Researcher: An arginine on a strand of the target, within reach of both antibody chains, marks this site. The target is a copper chaperone from Bacteroidota, and the binder is an antibody Fv.

Target sequence: MNTENILLFKSNIKTASDKFAVERILDIHPHIEQWTVDQQDEDCILRVISPRLTHNHVIDMVRGCGYHCEELKD

Starting design: VH: QVQLQQSGPRLVRPSQTLSLTCAISGDSVTNSSAWWSWIRQSPSRGLEWLGRTYHVSKFYNDYAVSVKSRITVNPDTSRNQFTLQLNSVTPEDTALYYCAREVFLGTSFVLDYWGQGTLVTVSS VL: QSALTQPASVSGSPGQSITISCTGTSSDVGKLKGVSWYQQHPDKAPKVLLYDVSKRPSGVSSRFSGSKSGNTASLTISGLQAEDQADYHCSSLDKNIKIVFGGGTKLTVL

Predicted starting complex, target first:
Amino acid sequence: MNTENILLFKSNIKTASDKFAVERILDIHPHIEQWTVDQQDEDCILRVISPRLTHNHVIDMVRGCGYHCEELKD
Amino acid sequence: QVQLQQSGPRLVRPSQTLSLTCAISGDSVTNSSAWWSWIRQSPSRGLEWLGRTYHVSKFYNDYAVSVKSRITVNPDTSRNQFTLQLNSVTPEDTALYYCAREVFLGTSFVLDYWGQGTLVTVSS
Amino acid sequence: QSALTQPASVSGSPGQSITISCTGTSSDVGKLKGVSWYQQHPDKAPKVLLYDVSKRPSGVSSRFSGSKSGNTASLTISGLQAEDQADYHCSSLDKNIKIVFGGGTKLTVL
């Protein structure tokens, strides 16, 4: 398990509209330092830098927006 | 002790492909806590991060926008190394090239081990 | 032009303190996320001095300190010594969590 402050996820945040929807939740979160999604990658890798949040916290937020999100596991 | 050993040609002609190899000892290219990157340095541009490869369930890549159309970073698990391939080079690609290990500490990427550097000249 | 601006050169005398600035000049890096500092002596690869703005890796002297205010990060070297003469590079993360470097600062110890 990765215990670093960078959290990686496989998602279906594929379009600019998808990113905008998720952005409204992630940009305002007080414990998210920075986030990005690689929409060119087939797995739409979501990267979240947070010293305090867990994978499950982010998963719940993204699924709450209506998108698939799962921890990128080894 | 992690060590990164670079190899590859030092002279490349314009329009050809620059190819460099970084061999890893004391760590693994599949170590999910480390990311493997290429950086170059020139008098005109200083240090310039080019891209990285990293392994979680499979290998993923990130590339700098400035080279994204021309760059590939290829891991090789059997040889425990990773290569830089930069296509269609011009004299502006002349630089001292480094490989490095990236680790994420606090909220930063830290380049904690660097290869010895390879000066690549692009000239006819 | 680098997205992170550093002065081209700085000088100081042994025993003095000097500060090297690193300013985010674009929207992509203006918030200075994940700031690190590297020292590079001639003909050698860079070596990390500070990460996460102000944290020192093991083995780095406490004479090196870091801070950030607004869109500017600062490296301060106290008790300047001849061996501090080197190039200094800042780095941060862009909006896509990729590394960007400043243009570098040449420190001369007089």

How do the two meet?

Modeller: Every structure and every verdict on binding here is predicted, not measured. Numbering runs sequentially along each chain, with H: for heavy, L: for light and no prefix for the target.

That arginine, R47, has a hydrogen bond with H:Y54, a salt bridge with H:D62 and L:I97 resting against it. To one side, CDR-H2 faces the acidic loop of D41, E42 and D43 and the target's C-terminal tail. CDR-H3 covers I6 and I49, while the light chain lies along the strand from E33 to T36.

Researcher: The first step is L:N96S, in CDR-L3. What does it do?

Modeller: The predicted effect is strongly negative. L:N96 hydrogen-bonds to T36, whereas with serine the complex has no dependable modelled arrangement. Serine is also polar but shorter, so it may fail to reach the threonine hydroxyl. The starting design stays.

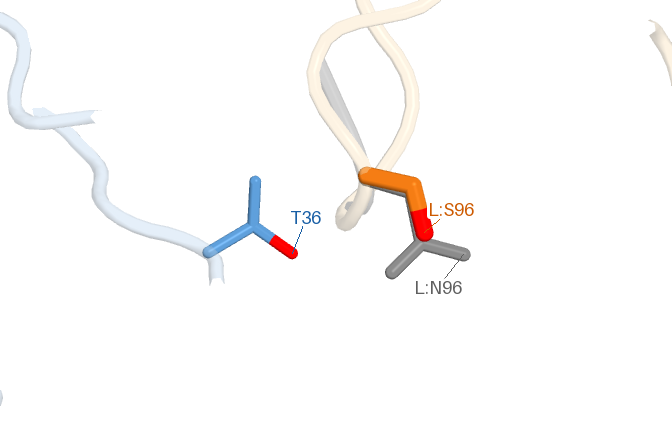
L:N96S near T36, with the variant laid onto the earlier pose, the old side chain gray, the new one orange and the target blue. Here and below, any dashes link polar atoms that lie close in one sampled model; a bond that most other predictions lack is treated as absent in the text.

Researcher: What about H:H55K and H:K58R together, both in CDR-H2?

Modeller: The pair has a positive predicted effect and gives the best design so far. H:H55 only grazes D74, the target's terminal residue, but lysine forms a salt bridge with it. H:K58 already pairs with E42 and D43, and arginine keeps both while adding D41.

Lysine is more reliably charged than histidine, and arginine's broad guanidinium group can engage neighbouring carboxylates. Both suit this acidic surface, but because they arrive together, neither can take the credit alone.

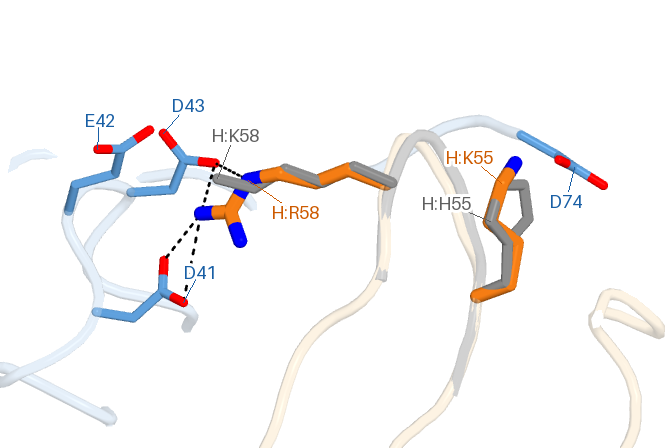
H:H55K and H:K58R with target residues D41, E42, D43 and D74.

Researcher: With those two carried forward, how does H:N61D fare?

Modeller: Its predicted effect is large and negative, so asparagine stays. This CDR-H2 residue makes only glancing contact with D38 and R47, and the aspartate variant cannot be placed on the target with confidence. An acid might attract R47, but neighbouring H:D62 already does that while sitting close to D38. Another carboxylate plausibly crowds too much negative charge together.

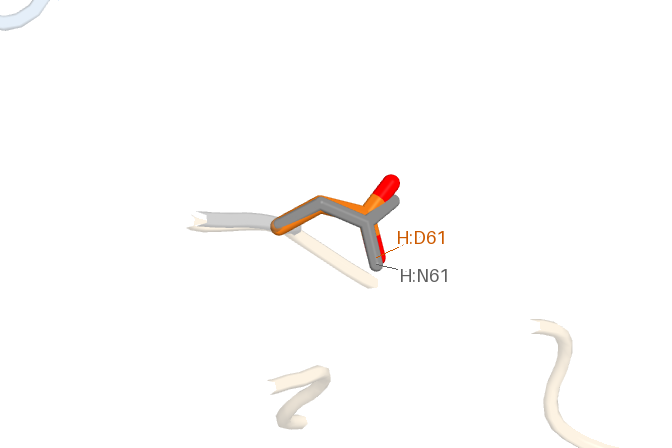
H:N61D, with the variant superimposed on the earlier pose.

Researcher: And H:L105K, in CDR-H3?

Modeller: Strongly negative in the prediction, and it is dropped. The leucine has no consistent target partner at this stage, yet the lysine variant lacks a reliable pose. The contacts do not explain this. Leucine may support the loop, whose adjacent H:F104 and H:G106 both touch the target.

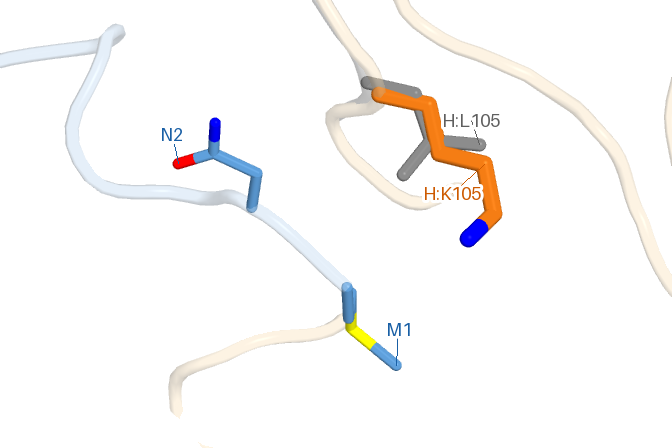
H:L105K laid onto the earlier pose, with target residues M1 and N2.

Researcher: Back in CDR-L3, what follows from L:N96D?

Modeller: The predicted effect is positive, and the mutation joins the best design so far. Aspartate hydrogen-bonds to T36 just as asparagine does. It has nearly the same size and shape, so it preserves the reach, and its charged oxygens may accept that bond more strongly. That is an inference, since the partner is unchanged.

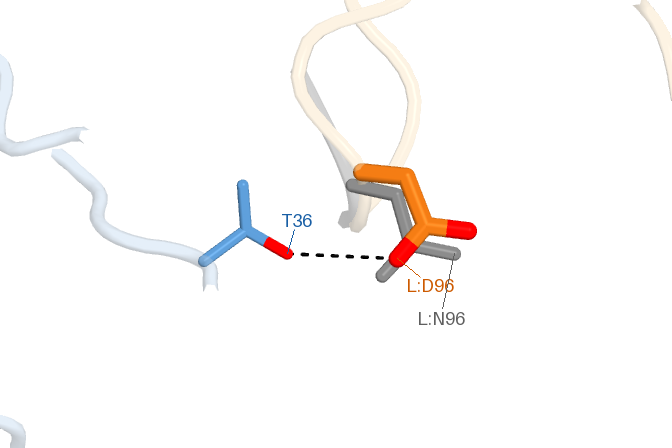
L:N96D beside target residue T36.

Researcher: In the same loop, what does L:D94F do?

Modeller: It has a strongly negative predicted effect and is not kept. L:D94 makes a backbone hydrogen bond with Q34, and with phenylalanine no trustworthy binding geometry emerges. A bulky ring in place of a small acid may disturb the loop shape that presents the backbone to the target's strand.

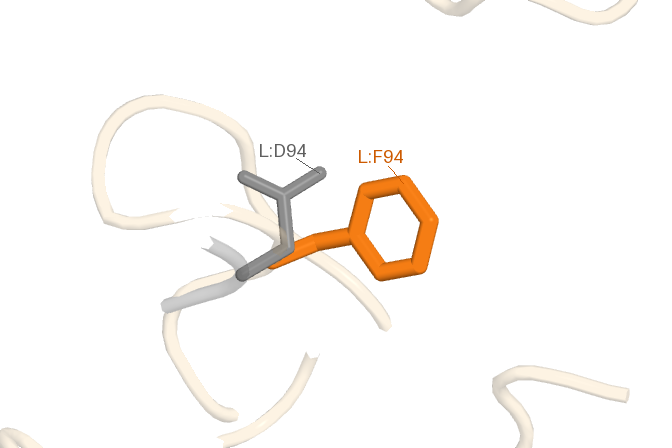
L:D94F, with the variant overlaid on the earlier pose.

Researcher: How does L:D96V compare with the best design so far?

Modeller: The predicted effect is negative by a wide margin, so aspartate remains. The hydrogen bond to T36 disappears, and valine merely brushes T36 and R47. Its side chain has no polar atom to offer a hydroxyl. Taken with the serine result, this suggests that the position needs both a hydrogen-bonding group and enough length to deliver it.

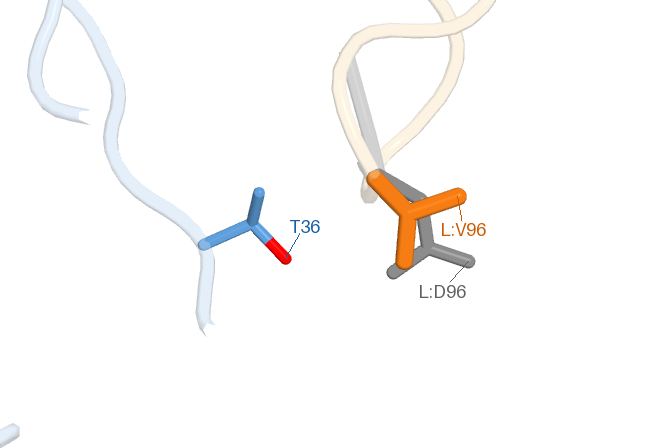
L:D96V beside target residue T36.

Researcher: What happens with L:D94L?

Modeller: A large negative effect is predicted, and L:D94 stays. Leucine retains the backbone hydrogen bond with Q34, but L:D96 loses its bond to T36. Both hydrophobic replacements at L:D94 therefore fare poorly, perhaps because the aspartate organises CDR-L3. A side chain can matter even when the residue's visible contact survives its replacement.

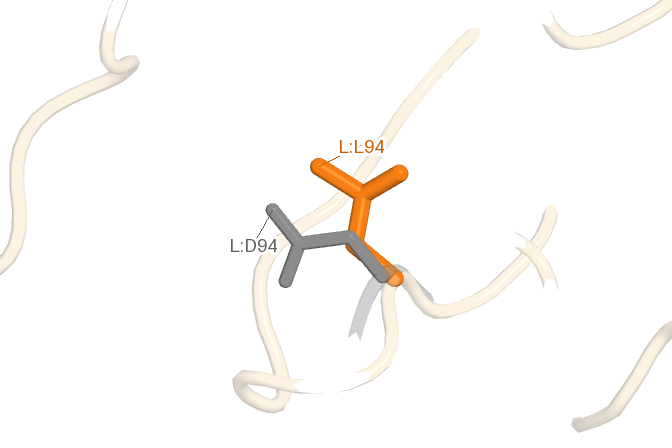
L:D94L in close-up.

Researcher: H:F109Y adds a hydroxyl to a CDR-H3 ring. What is the result?

Modeller: The predicted effect is sharply negative, so phenylalanine is retained. H:F109 rests against I6, whereas tyrosine lies against the target's R52 in a shifted pose. A hydrogen bond from H:K68 to Q40, present in the best design so far, is also lost. The hydroxyl may be hard to accommodate beside the nonpolar I6, favouring a different placement.

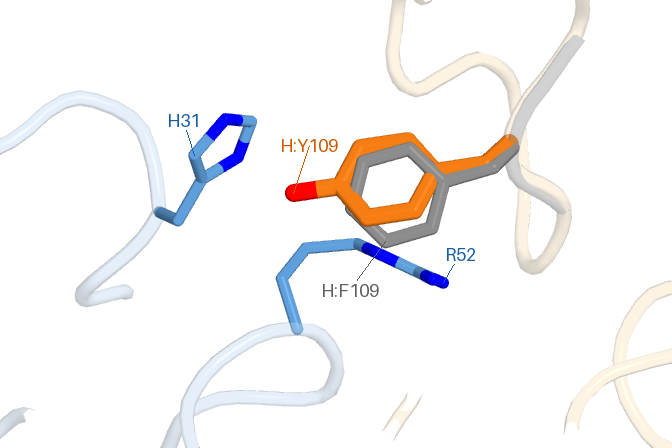
H:F109Y with target residues H31 and R52, the old binder laid onto the new pose.

Researcher: What about H:T107N in CDR-H3, combined with L:D96N?

Modeller: Together their predicted effect is strongly negative, and neither is carried forward. H:T107 sits against I49 and P51, while asparagine only skims N5, E33 and I49. Threonine's methyl group probably suits that nonpolar patch better than an amide does. L:N96 still bonds to T36, but it undoes an earlier gain, so the loss cannot be assigned to H:T107N alone.

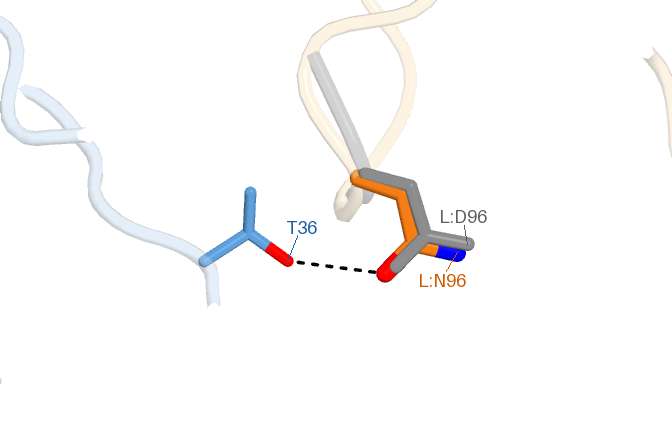
L:D96N beside target residue T36.

Researcher: And H:F104W, also in CDR-H3?

Modeller: That mutation is predicted to have a large negative effect and is set aside. Phenylalanine contacts N5, I6 and I49. Tryptophan keeps both isoleucines but trades N5 for T3, and the bond between H:K68 and Q40 is lost. The larger ring may fit less snugly and nudge the rest of the interface.

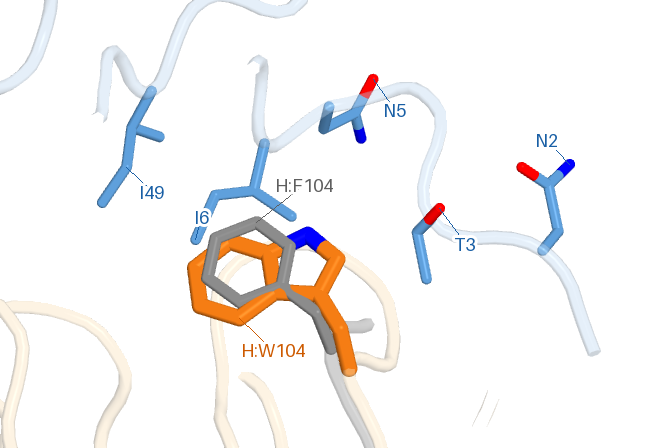
H:F104W among target residues N2, T3, N5, I6 and I49.

Researcher: In CDR-H2, how does H:V56Y come out?

Modeller: The predicted effect is about neutral, so the best design so far keeps valine. Valine lies against L72 and K73, and tyrosine holds those contacts while extending to L8. There seems to be room for a ring here, but touching more of the target brings no clear predicted benefit.

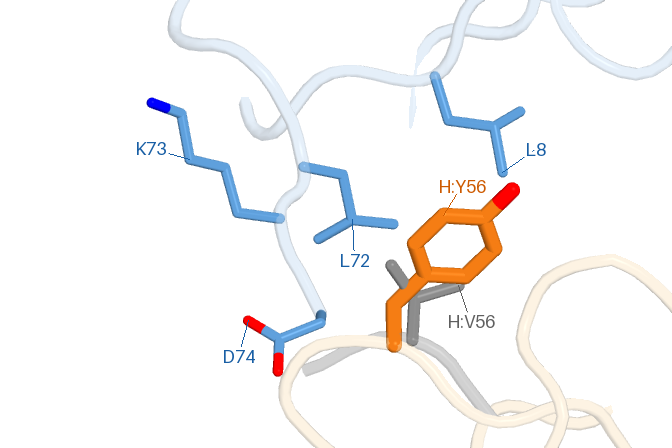
H:V56Y with target residues L8, L72, K73 and D74.

Researcher: What does H:S57T do next door?

Modeller: Its predicted effect is negative, and serine stays. Serine lightly touches L72, K73 and D74. Threonine settles against L72, while H:K68 loses its bond to Q40. The added methyl group may change how the loop sits on the tail, at a cost greater than the packing gained.

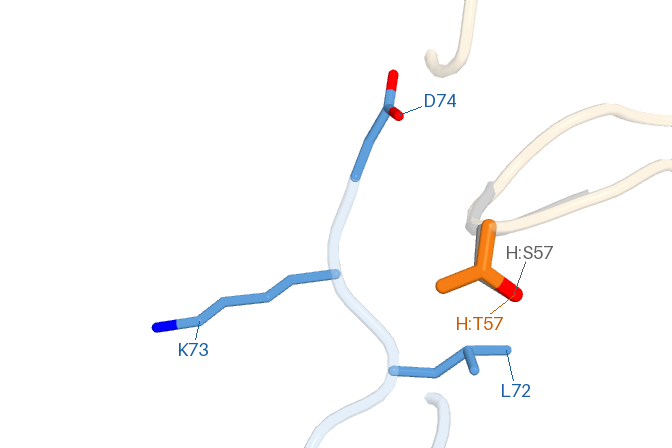
H:S57T with target residues L72, K73 and D74.

Researcher: And H:Y60R, further along CDR-H2?

Modeller: Here the predicted effect is positive, making this the best design so far. Tyrosine lies against D41, I45 and L72 and hydrogen-bonds to D43. Arginine forms salt bridges with D41 and D43 while still contacting I45 and L72. It seems to suit this mixed surface, offering a hydrocarbon stem to the nonpolar residues and a charged tip to the acids.

The surroundings adjust too. H:S32 now contacts D74, H:S57 gains a backbone hydrogen bond with D74, and H:R58 presses against E42, although H:V56 lets go of K73.

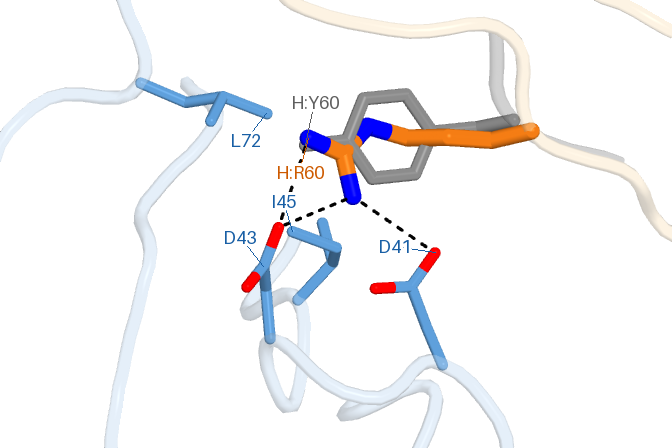
H:Y60R with target residues D41, D43, I45 and L72.

Researcher: On that background, what is the effect of H:R58N?

Modeller: It is predicted to be strongly negative, so arginine remains. H:R58 bridges to D41, E42 and D43, and with asparagine the binder has no convincing placement. A short, neutral amide cannot make those salt bridges, and H:R60 apparently does not compensate.

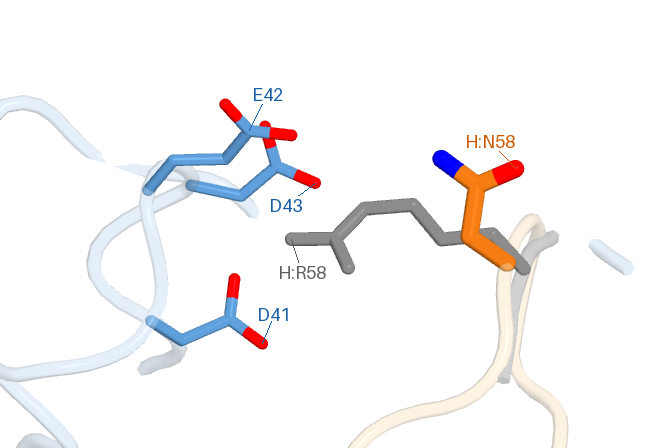
H:R58N laid onto the earlier pose, with target residues D41, E42 and D43.

Researcher: Which design is best overall?

Modeller: The one carrying H:H55K, H:K58R, H:Y60R and L:N96D. Its predicted binding is far better than that of the start, and its interface is modelled with confidence.

Final design: VH: QVQLQQSGPRLVRPSQTLSLTCAISGDSVTNSSAWWSWIRQSPSRGLEWLGRTYKVSRFRNDYAVSVKSRITVNPDTSRNQFTLQLNSVTPEDTALYYCAREVFLGTSFVLDYWGQGTLVTVSS VL: QSALTQPASVSGSPGQSITISCTGTSSDVGKLKGVSWYQQHPDKAPKVLLYDVSKRPSGVSSRFSGSKSGNTASLTISGLQAEDQADYHCSSLDKDIKIVFGGGTKLTVL

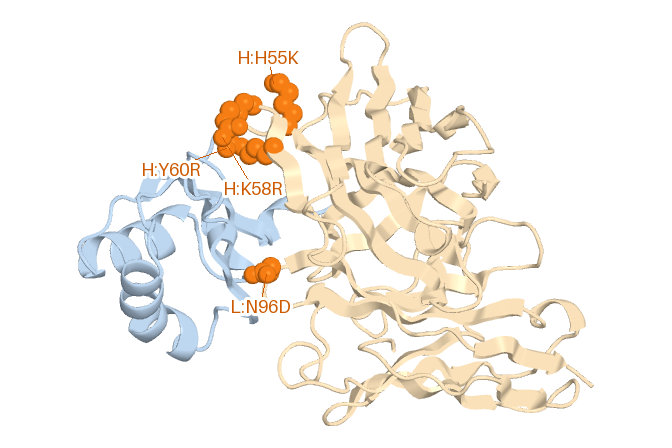
The whole final complex, with the target pale blue, the binder pale orange and side chains that differ from the start as orange spheres.

Researcher: So what does this target want from a binder?

Modeller: The predictions favour long, positively charged side chains in CDR-H2: H:R58 and H:R60 against the acidic loop from D41 to D43, and H:K55 against D74, though that lysine is assessed only as part of a pair. Around I6 and I49 they favour keeping the nonpolar contacts of H:F104, H:T107 and H:F109. Along the strand from E33 to T36 they favour aspartate at L:D96 to bond with T36, and at L:D94, probably for loop shape. L:K33, L:I97, H:Y54 and H:D62 hold that strand and R47 in both the starting and final models, but no step tests them.

The predictions argue against a short neutral residue at H:R58, an acid at H:N61, lysine at H:L105, serine or valine at L:D96, and hydrophobic replacements for L:D94. They also give no reward for simply enlarging a side chain, which is neutral at H:V56 and costly at H:S57, H:F104 and H:F109.